Shaping a nanobody against a Pseudonocardia anti-sigma factor antagonist

The surface this nanobody covers is a largely helical face of an anti-sigma factor antagonist from Pseudonocardia. The helices and neighboring loops present a mix of hydrophobic, polar and charged side chains.

Target sequence: MIHGTEHTGADGRAPVVPCPDILRVEVSESRPGVLVLSPVGEVDGASADVLRRAARDAVAATPRCLVVDLGRLTFCGSTGLVVLMDTRRDAEAAGVRFGTADGPPIVRRVLEITQLGPVLRHRETLDAALQELDA

Starting nanobody: EVQLLESGGGLVQPGGSLRLSCAASGFTFDNSADSWVRQAPGKGPEWVSAILPLVGLTDYADSVKGRFTISRDNSKNTLYLQMNSLRAEDTAVYYCAKVGDYGDRISLYRGQGTLVTVSS

Computed backbone of the complex, before any changes:
Amino acid sequence: MIHGTEHTGADGRAPVVPCPDILRVEVSESRPGVLVLSPVGEVDGASADVLRRAARDAVAATPRCLVVDLGRLTFCGSTGLVVLMDTRRDAEAAGVRFGTADGPPIVRRVLEITQLGPVLRHRETLDAALQELDA
Amino acid sequence: EVQLLESGGGLVQPGGSLRLSCAASGFTFDNSADSWVRQAPGKGPEWVSAILPLVGLTDYADSVKGRFTISRDNSKNTLYLQMNSLRAEDTAVYYCAKVGDYGDRISLYRGQGTLVTVSS
């Protein structure tokens, strides 16, 4: 019995926009020592360094907790997974508790099929992620 | 049409070794994040290992670090998991999963699984 292939397509958008601002990262402090990175837009091979740099800066500030809020992403390809996994590794090495929250349906599905959700301490909402990490 | 087929499972004694394979067919891309996931009887699925695109970065669950090695042979379109020093708690069905990018699309695949039983 073959339970092999689960295929999901993206929303069919054509990526025609050569824009250096396809991704921005908002940084906020929800409480003292708790940083939230909120990438807005698309994380792909062209924009991944924007998120990577913001994440490195956030970890270097040595907060107690760092959460990446995926809720305003419109796209996050496999290069985004690389950035999240690298950030988790760097945060753990620096004693920073790391988590992720929310995200569009395709990102949530990626985390489910790979089982990287628990690795990245992913929660359905930002509030849930903050509650878990700064409880 | 992409298909993933795991093989190499079986019955092995504690301390033994197995190599799992995940052969992919029907694809033309090699820019993917690949992972092994396992599910023990009566438990939920658990991430085991991943190999990430571009730089080939590998990562492992703490429970398997130093004992398991993930690798990929793009010429054979096959993902591997070398499992050494096996323990009873490694008993599970092992699945491979592949996350492929094509521009603005993400393709998700998971294999049928192969059973590994570690028992005296």

All structures and outcomes here are computed rather than measured, with each change in binding reflecting how a prediction model rates that variant's interface. Numbering runs sequentially along each chain, without an antibody scheme. Each step makes one swap in the binder and is compared with the baseline, the best design so far.

Q: What does leucine 108 to aspartate do in CDR3?

A: The modelled interface deteriorates sharply. Leu108 rests against the target's Arg109, Val110 and Ile113, whereas the variant has no reliable placement. Burying a charge beside valine and isoleucine is probably costly.

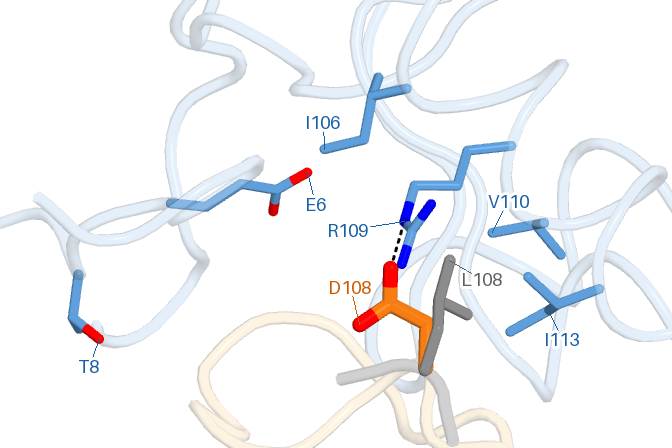
Leucine 108 (gray) to aspartate (orange), with target residues including Arg109, Val110 and Ile113 in blue. Here and below, any dashes link polar atoms that lie close in one sampled model; some don't hold up in repeat predictions, and the text doesn't count them.

Q: How does isoleucine 106 to phenylalanine fare in CDR3?

A: It is a poorer predicted binder. The ring keeps the contacts with the target's Phe75, Ile106 and Val110 but loses Gly77, suggesting that shape matters here beyond hydrophobicity.

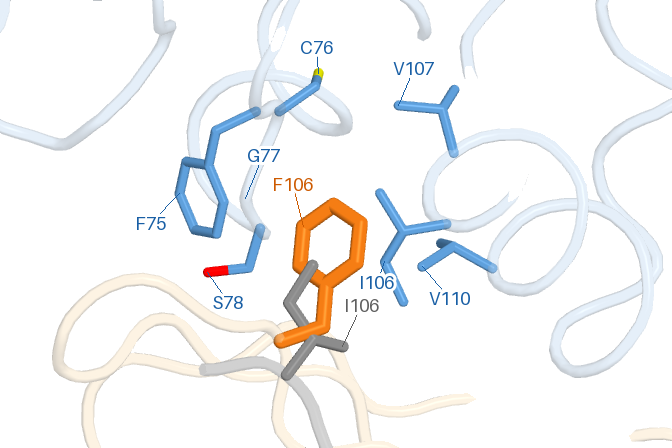
Binder isoleucine 106 to phenylalanine, beside target Phe75, Gly77, Ile106 and Val110.

Q: What about aspartate 59 to arginine in CDR2?

A: The calculation strongly disfavors it. Asp59 touches target Met85 and forms a salt bridge with Arg88. The variant cannot be placed confidently, plausibly because two positive charges would now meet.

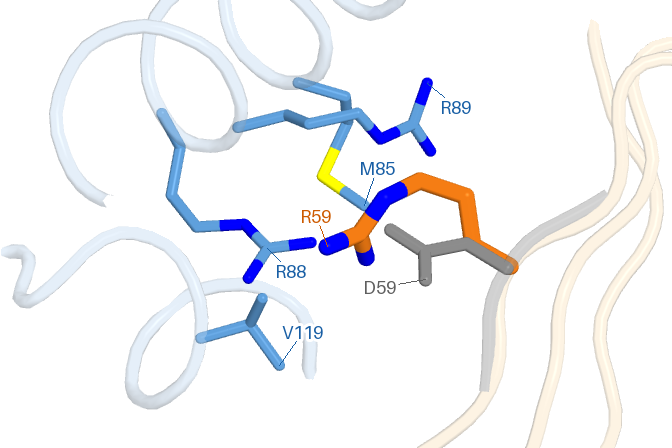
Aspartate 59 to arginine, overlaid on the earlier pose near target Met85, Arg88 and Arg89.

Q: And serine 35 to glycine in CDR1?

A: This is predicted to be very damaging. Ser35 only grazes target Thr114, yet glycine leaves no dependable pose. So faint a contact does not explain the loss.

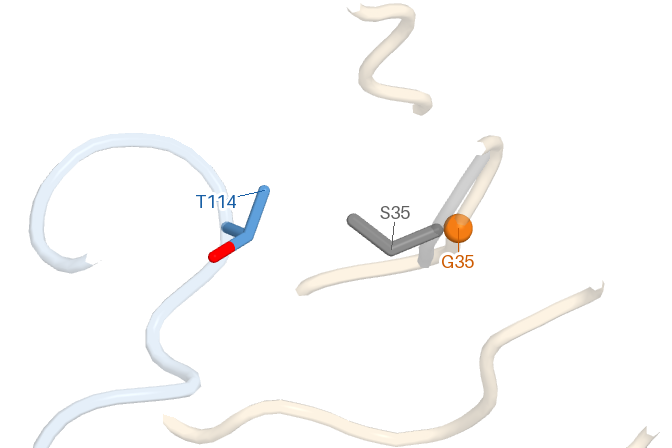
Serine 35 to glycine, overlaid on the earlier pose near target Thr114.

Q: What follows from alanine 33 to phenylalanine in CDR1?

A: The modelled interface improves, and Phe33 joins the baseline. Alanine has no consistent target contact, while the ring reaches the target's Leu81, Met85 and Leu116. Covering this hydrophobic patch apparently outweighs a lost contact between binder Arg110 and target Ile113.

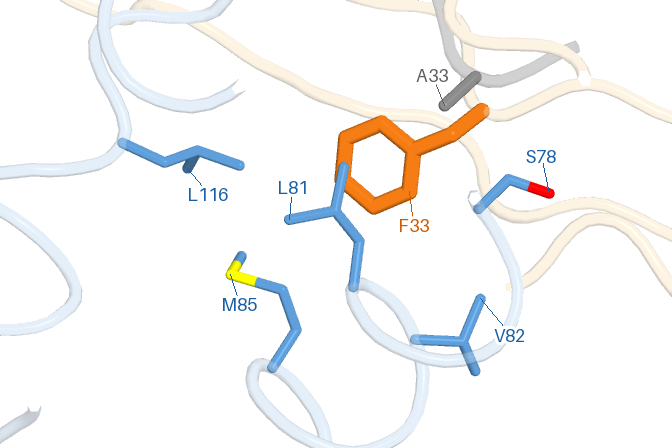
Alanine 33 to phenylalanine, beside target Leu81, Met85 and Leu116.

Q: How does aspartate 101 to leucine fare in CDR3?

A: It is a far poorer predicted binder. Asp101 lies against target Gly77 and Ser78, hydrogen bonding to the serine's backbone and side chain. Leucine cannot make those bonds, which probably explains the loss. It meets target Phe75 instead, and the pose shifts.

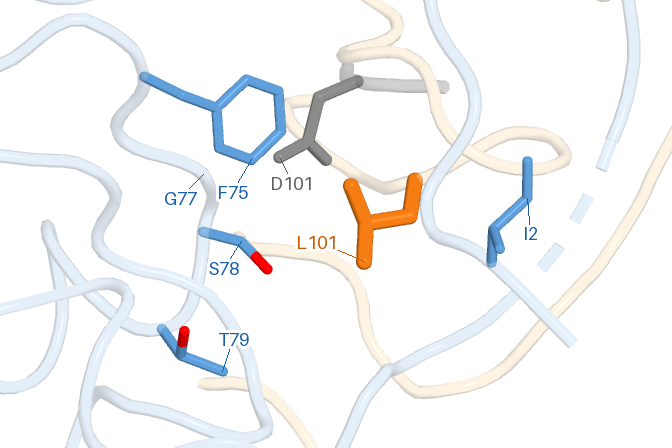
Aspartate 101 to leucine, near target Phe75, Gly77 and Ser78.

Q: What does asparagine 31 to tyrosine do in CDR1?

A: It is predicted to be tolerated, with little change, so the baseline stays. Asn31 has no steady partner, and tyrosine merely brushes target Ser78 and Thr79. Binder Arg110 regains target Ile113.

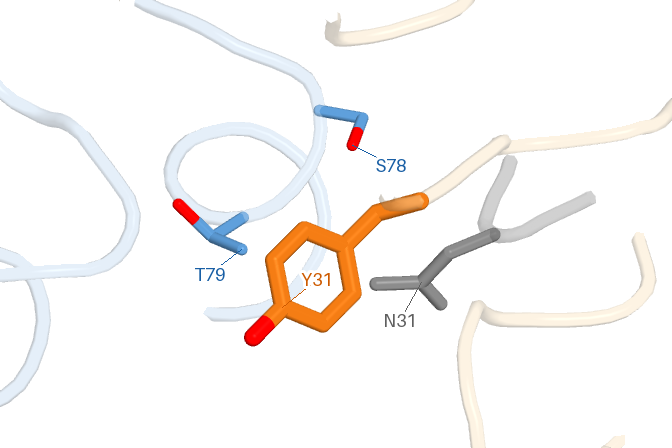
Asparagine 31 to tyrosine, near target Ser78 and Thr79.

Q: What about aspartate 104 to arginine in CDR3?

A: The calculation favors it, and Arg104 is carried forward. Aspartate only skims target Phe75, whereas the longer, positive arginine forms a salt bridge with target Glu42, a likely source of the gain. The pose also shifts: among other changes, binder Phe33 gains target Thr114, and binder Leu52 gains target Ser78.

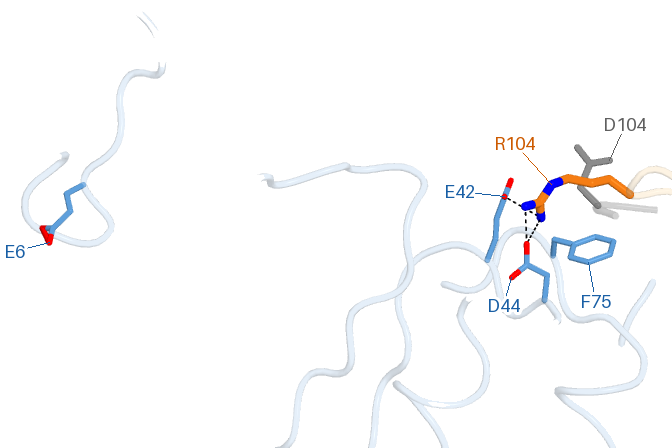
Aspartate 104 to arginine, near target Glu42, Asp44 and Phe75.

Q: And isoleucine 106 to threonine?

A: The modelled interface deteriorates. In this baseline, isoleucine contacts the target's Phe75 and Ile106, while threonine keeps only the latter. The smaller, more polar side chain probably covers this hydrophobic spot less well.

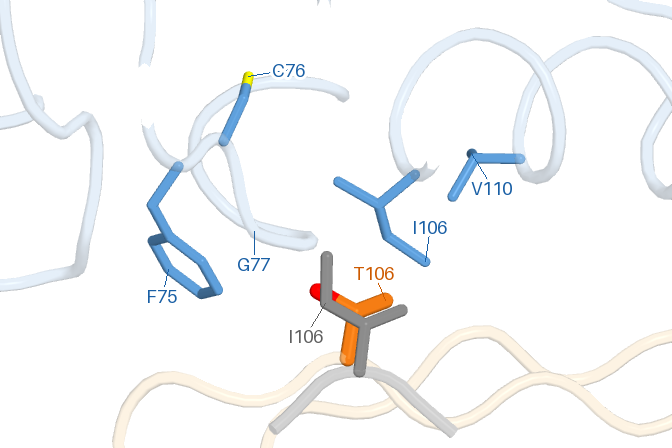
Binder isoleucine 106 to threonine, beside target Phe75 and Ile106.

Q: What happens with serine 35 to tyrosine?

A: It is strongly disfavored by the calculation. Tyrosine makes fuller contact with target Thr114, but the pose moves, and the binder's framework Val37 loses target Thr114 and Gln115. The ring may be too bulky for this space.

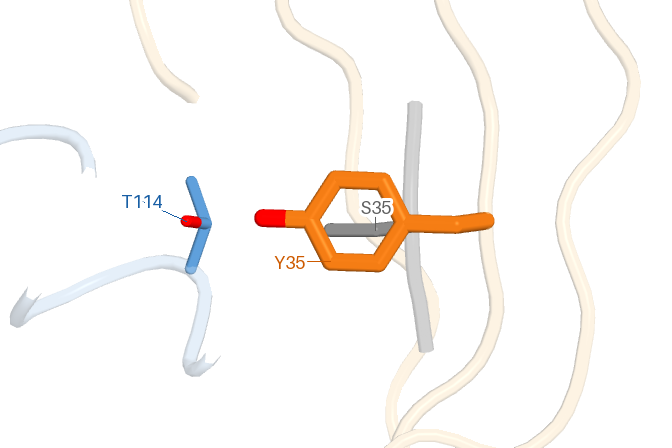
Serine 35 to tyrosine, beside target Thr114.

Q: How does aspartate 59 to glutamate fare?

A: It is predicted to be damaging. Glutamate keeps target Met85 and the Arg88 salt bridge, and adds a bridge to Arg89. However, binder Phe33 loses target Val82 and Thr114, and binder Leu52 loses target Ser78. The extra length may unsettle nearby packing.

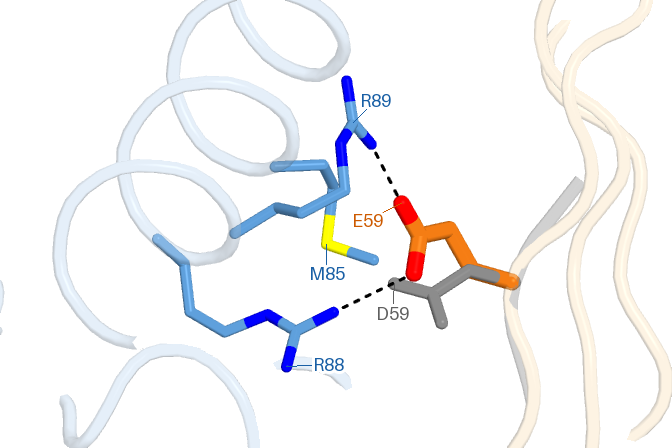
Aspartate 59 to glutamate near target Arg88 and Arg89, with the old binder overlaid on the new pose.

Q: What does arginine 104 to lysine do?

A: The modelled interface holds about level, and Arg104 stays. Lysine preserves the salt bridge to target Glu42 and also touches Phe75, suggesting that positive charge is the useful feature.

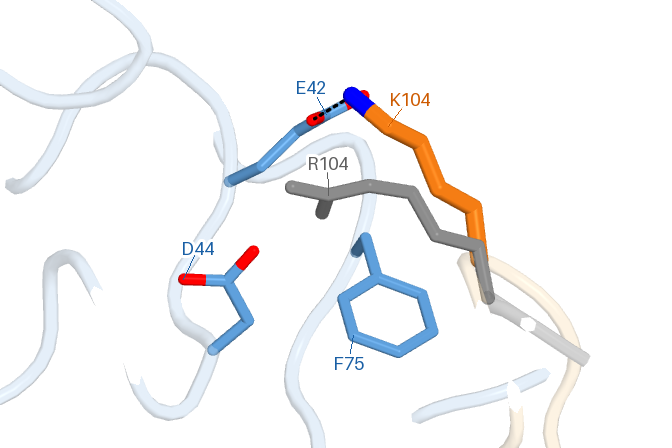
Arginine 104 to lysine, near target Glu42, Asp44 and Phe75.

Q: What about isoleucine 106 to leucine?

A: This gives a poorer predicted binder. Both isomers touch the target's Phe75 and Ile106, so the contacts do not explain the difference.

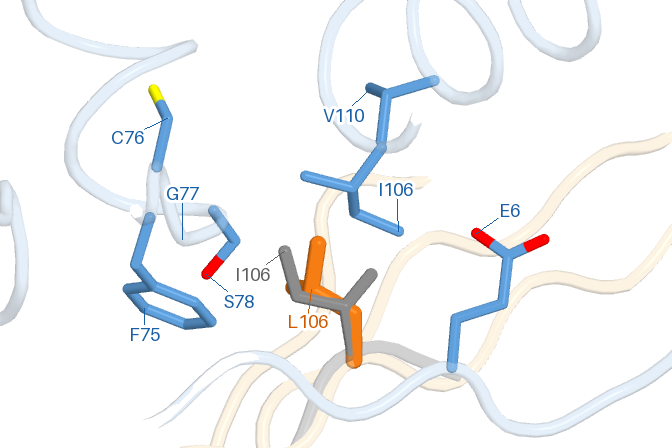
Binder isoleucine 106 to leucine near target Phe75 and Ile106, with the old binder overlaid on the new pose.

Q: And phenylalanine 33 to tyrosine?

A: The calculation disfavors it. Tyrosine retains the target's Leu81, Thr114 and Leu116 but gives up Val82 and Met85. Its added hydroxyl may fit poorly in this hydrophobic patch.

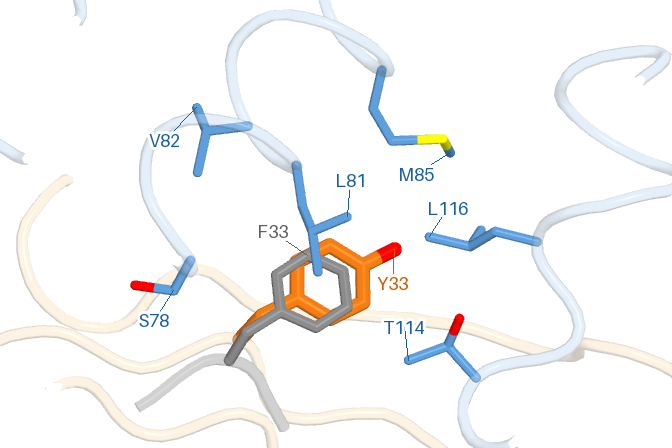
Phenylalanine 33 to tyrosine, among target Leu81, Val82, Met85 and Leu116.

Q: What follows from aspartate 59 to asparagine?

A: The modelled interface deteriorates greatly. Asparagine, similar in size but neutral, still touches target Met85 but loses the Arg88 salt bridge. Together with the arginine and glutamate swaps, this suggests that negative charge matters most here, and length second.

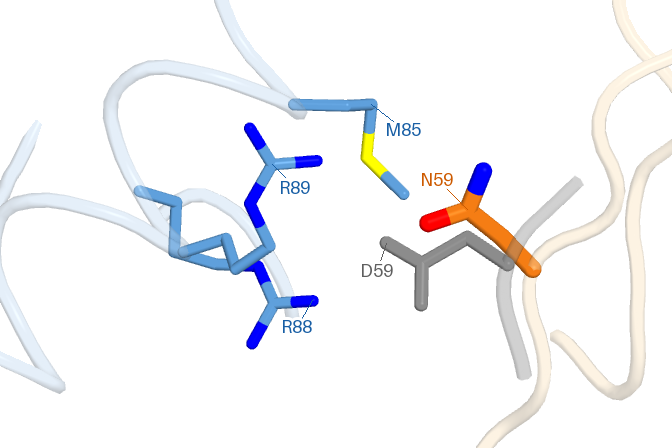
Aspartate 59 to asparagine, near target Met85, Arg88 and Arg89.

Q: How does leucine 108 to isoleucine fare?

A: It is a poorer predicted binder. The target's Arg109, Val110 and Ile113 remain in contact, but packing changes elsewhere, with binder Phe33 losing target Thr114 and binder Val55 losing target Val82. The different branching may be felt across the interface.

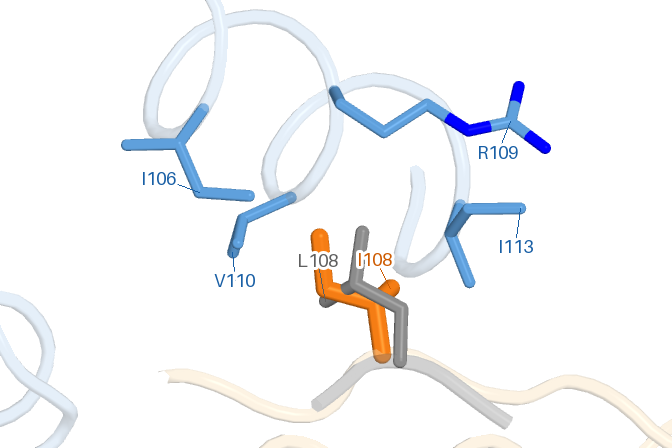
Leucine 108 to isoleucine, beside target Arg109, Val110 and Ile113.

Q: What happens with phenylalanine 33 to tryptophan?

A: The swap is predicted to be damaging. Tryptophan keeps the hydrophobic partners but loses target Thr114, while binder Val55 and Leu57 both lose target Val82. The larger ring may crowd its neighbors.

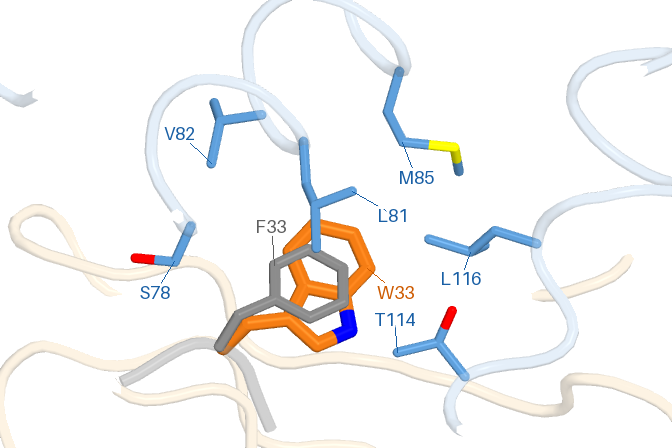
Phenylalanine 33 to tryptophan, among target Leu81, Val82, Met85 and Thr114.

Q: What does leucine 57 to phenylalanine do in CDR2?

A: It is predicted to be advantageous, and Phe57 enters the baseline. Leucine touches target Val82, while the ring spans Val82 and Met85, probably covering that helix better. Binder Phe33 meanwhile trades target Met85 for Ser78.

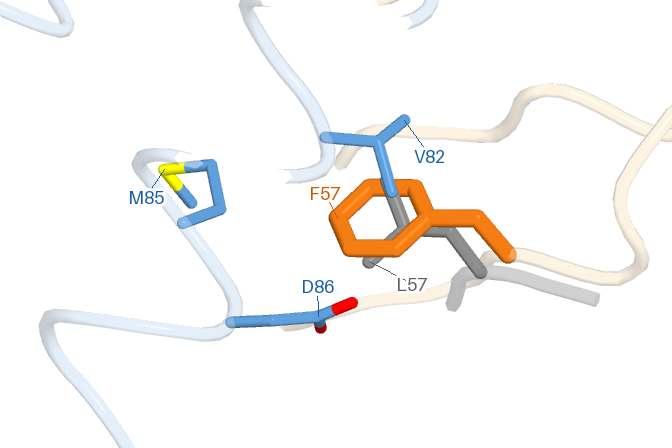
Leucine 57 to phenylalanine, beside target Val82, Met85 and Asp86.

The best design overall combines alanine 33 to phenylalanine, aspartate 104 to arginine and leucine 57 to phenylalanine. It is a far better predicted binder than the start, with a confidently modelled interface.

Final sequence: EVQLLESGGGLVQPGGSLRLSCAASGFTFDNSFDSWVRQAPGKGPEWVSAILPLVGFTDYADSVKGRFTISRDNSKNTLYLQMNSLRAEDTAVYYCAKVGDYGRRISLYRGQGTLVTVSS

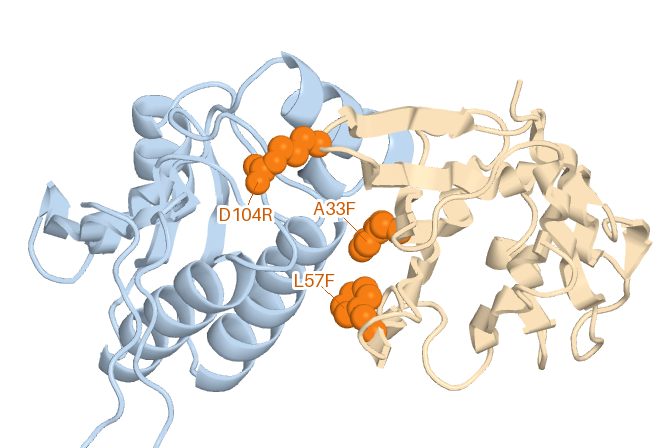
The whole final complex, with the target pale blue, the binder pale orange and side chains that differ from the start as orange spheres.

For this target, the predictions favor well-fitted hydrophobic side chains across the helices. Phenylalanines at binder positions 33 and 57 cover the patch around target Val82, while binder Ile106 and Leu108 cover target Phe75 and the helix bearing Val110. The binder's framework residues Val37, Pro45 and Trp47, untested here, surround target Gln115.

The favored polar contacts are just as specific. Binder Asp59 pairs with target Arg88 and, in the final model, Arg89. Binder Asp101 hydrogen bonds to target Ser78. Position 104 suits arginine or lysine facing target Glu42, and the final arginine also reaches target Asp44.

The calculations argue most strongly against removing the negative charge at binder position 59, losing the hydrogen bonds at 101, putting aspartate at 108, or replacing Ser35 with glycine or tyrosine. Even close relatives are disfavored: tyrosine or tryptophan at 33, glutamate at 59, leucine at 106 and isoleucine at 108. At these positions, the predicted fit appears to depend on a side chain's shape as well as its chemical class.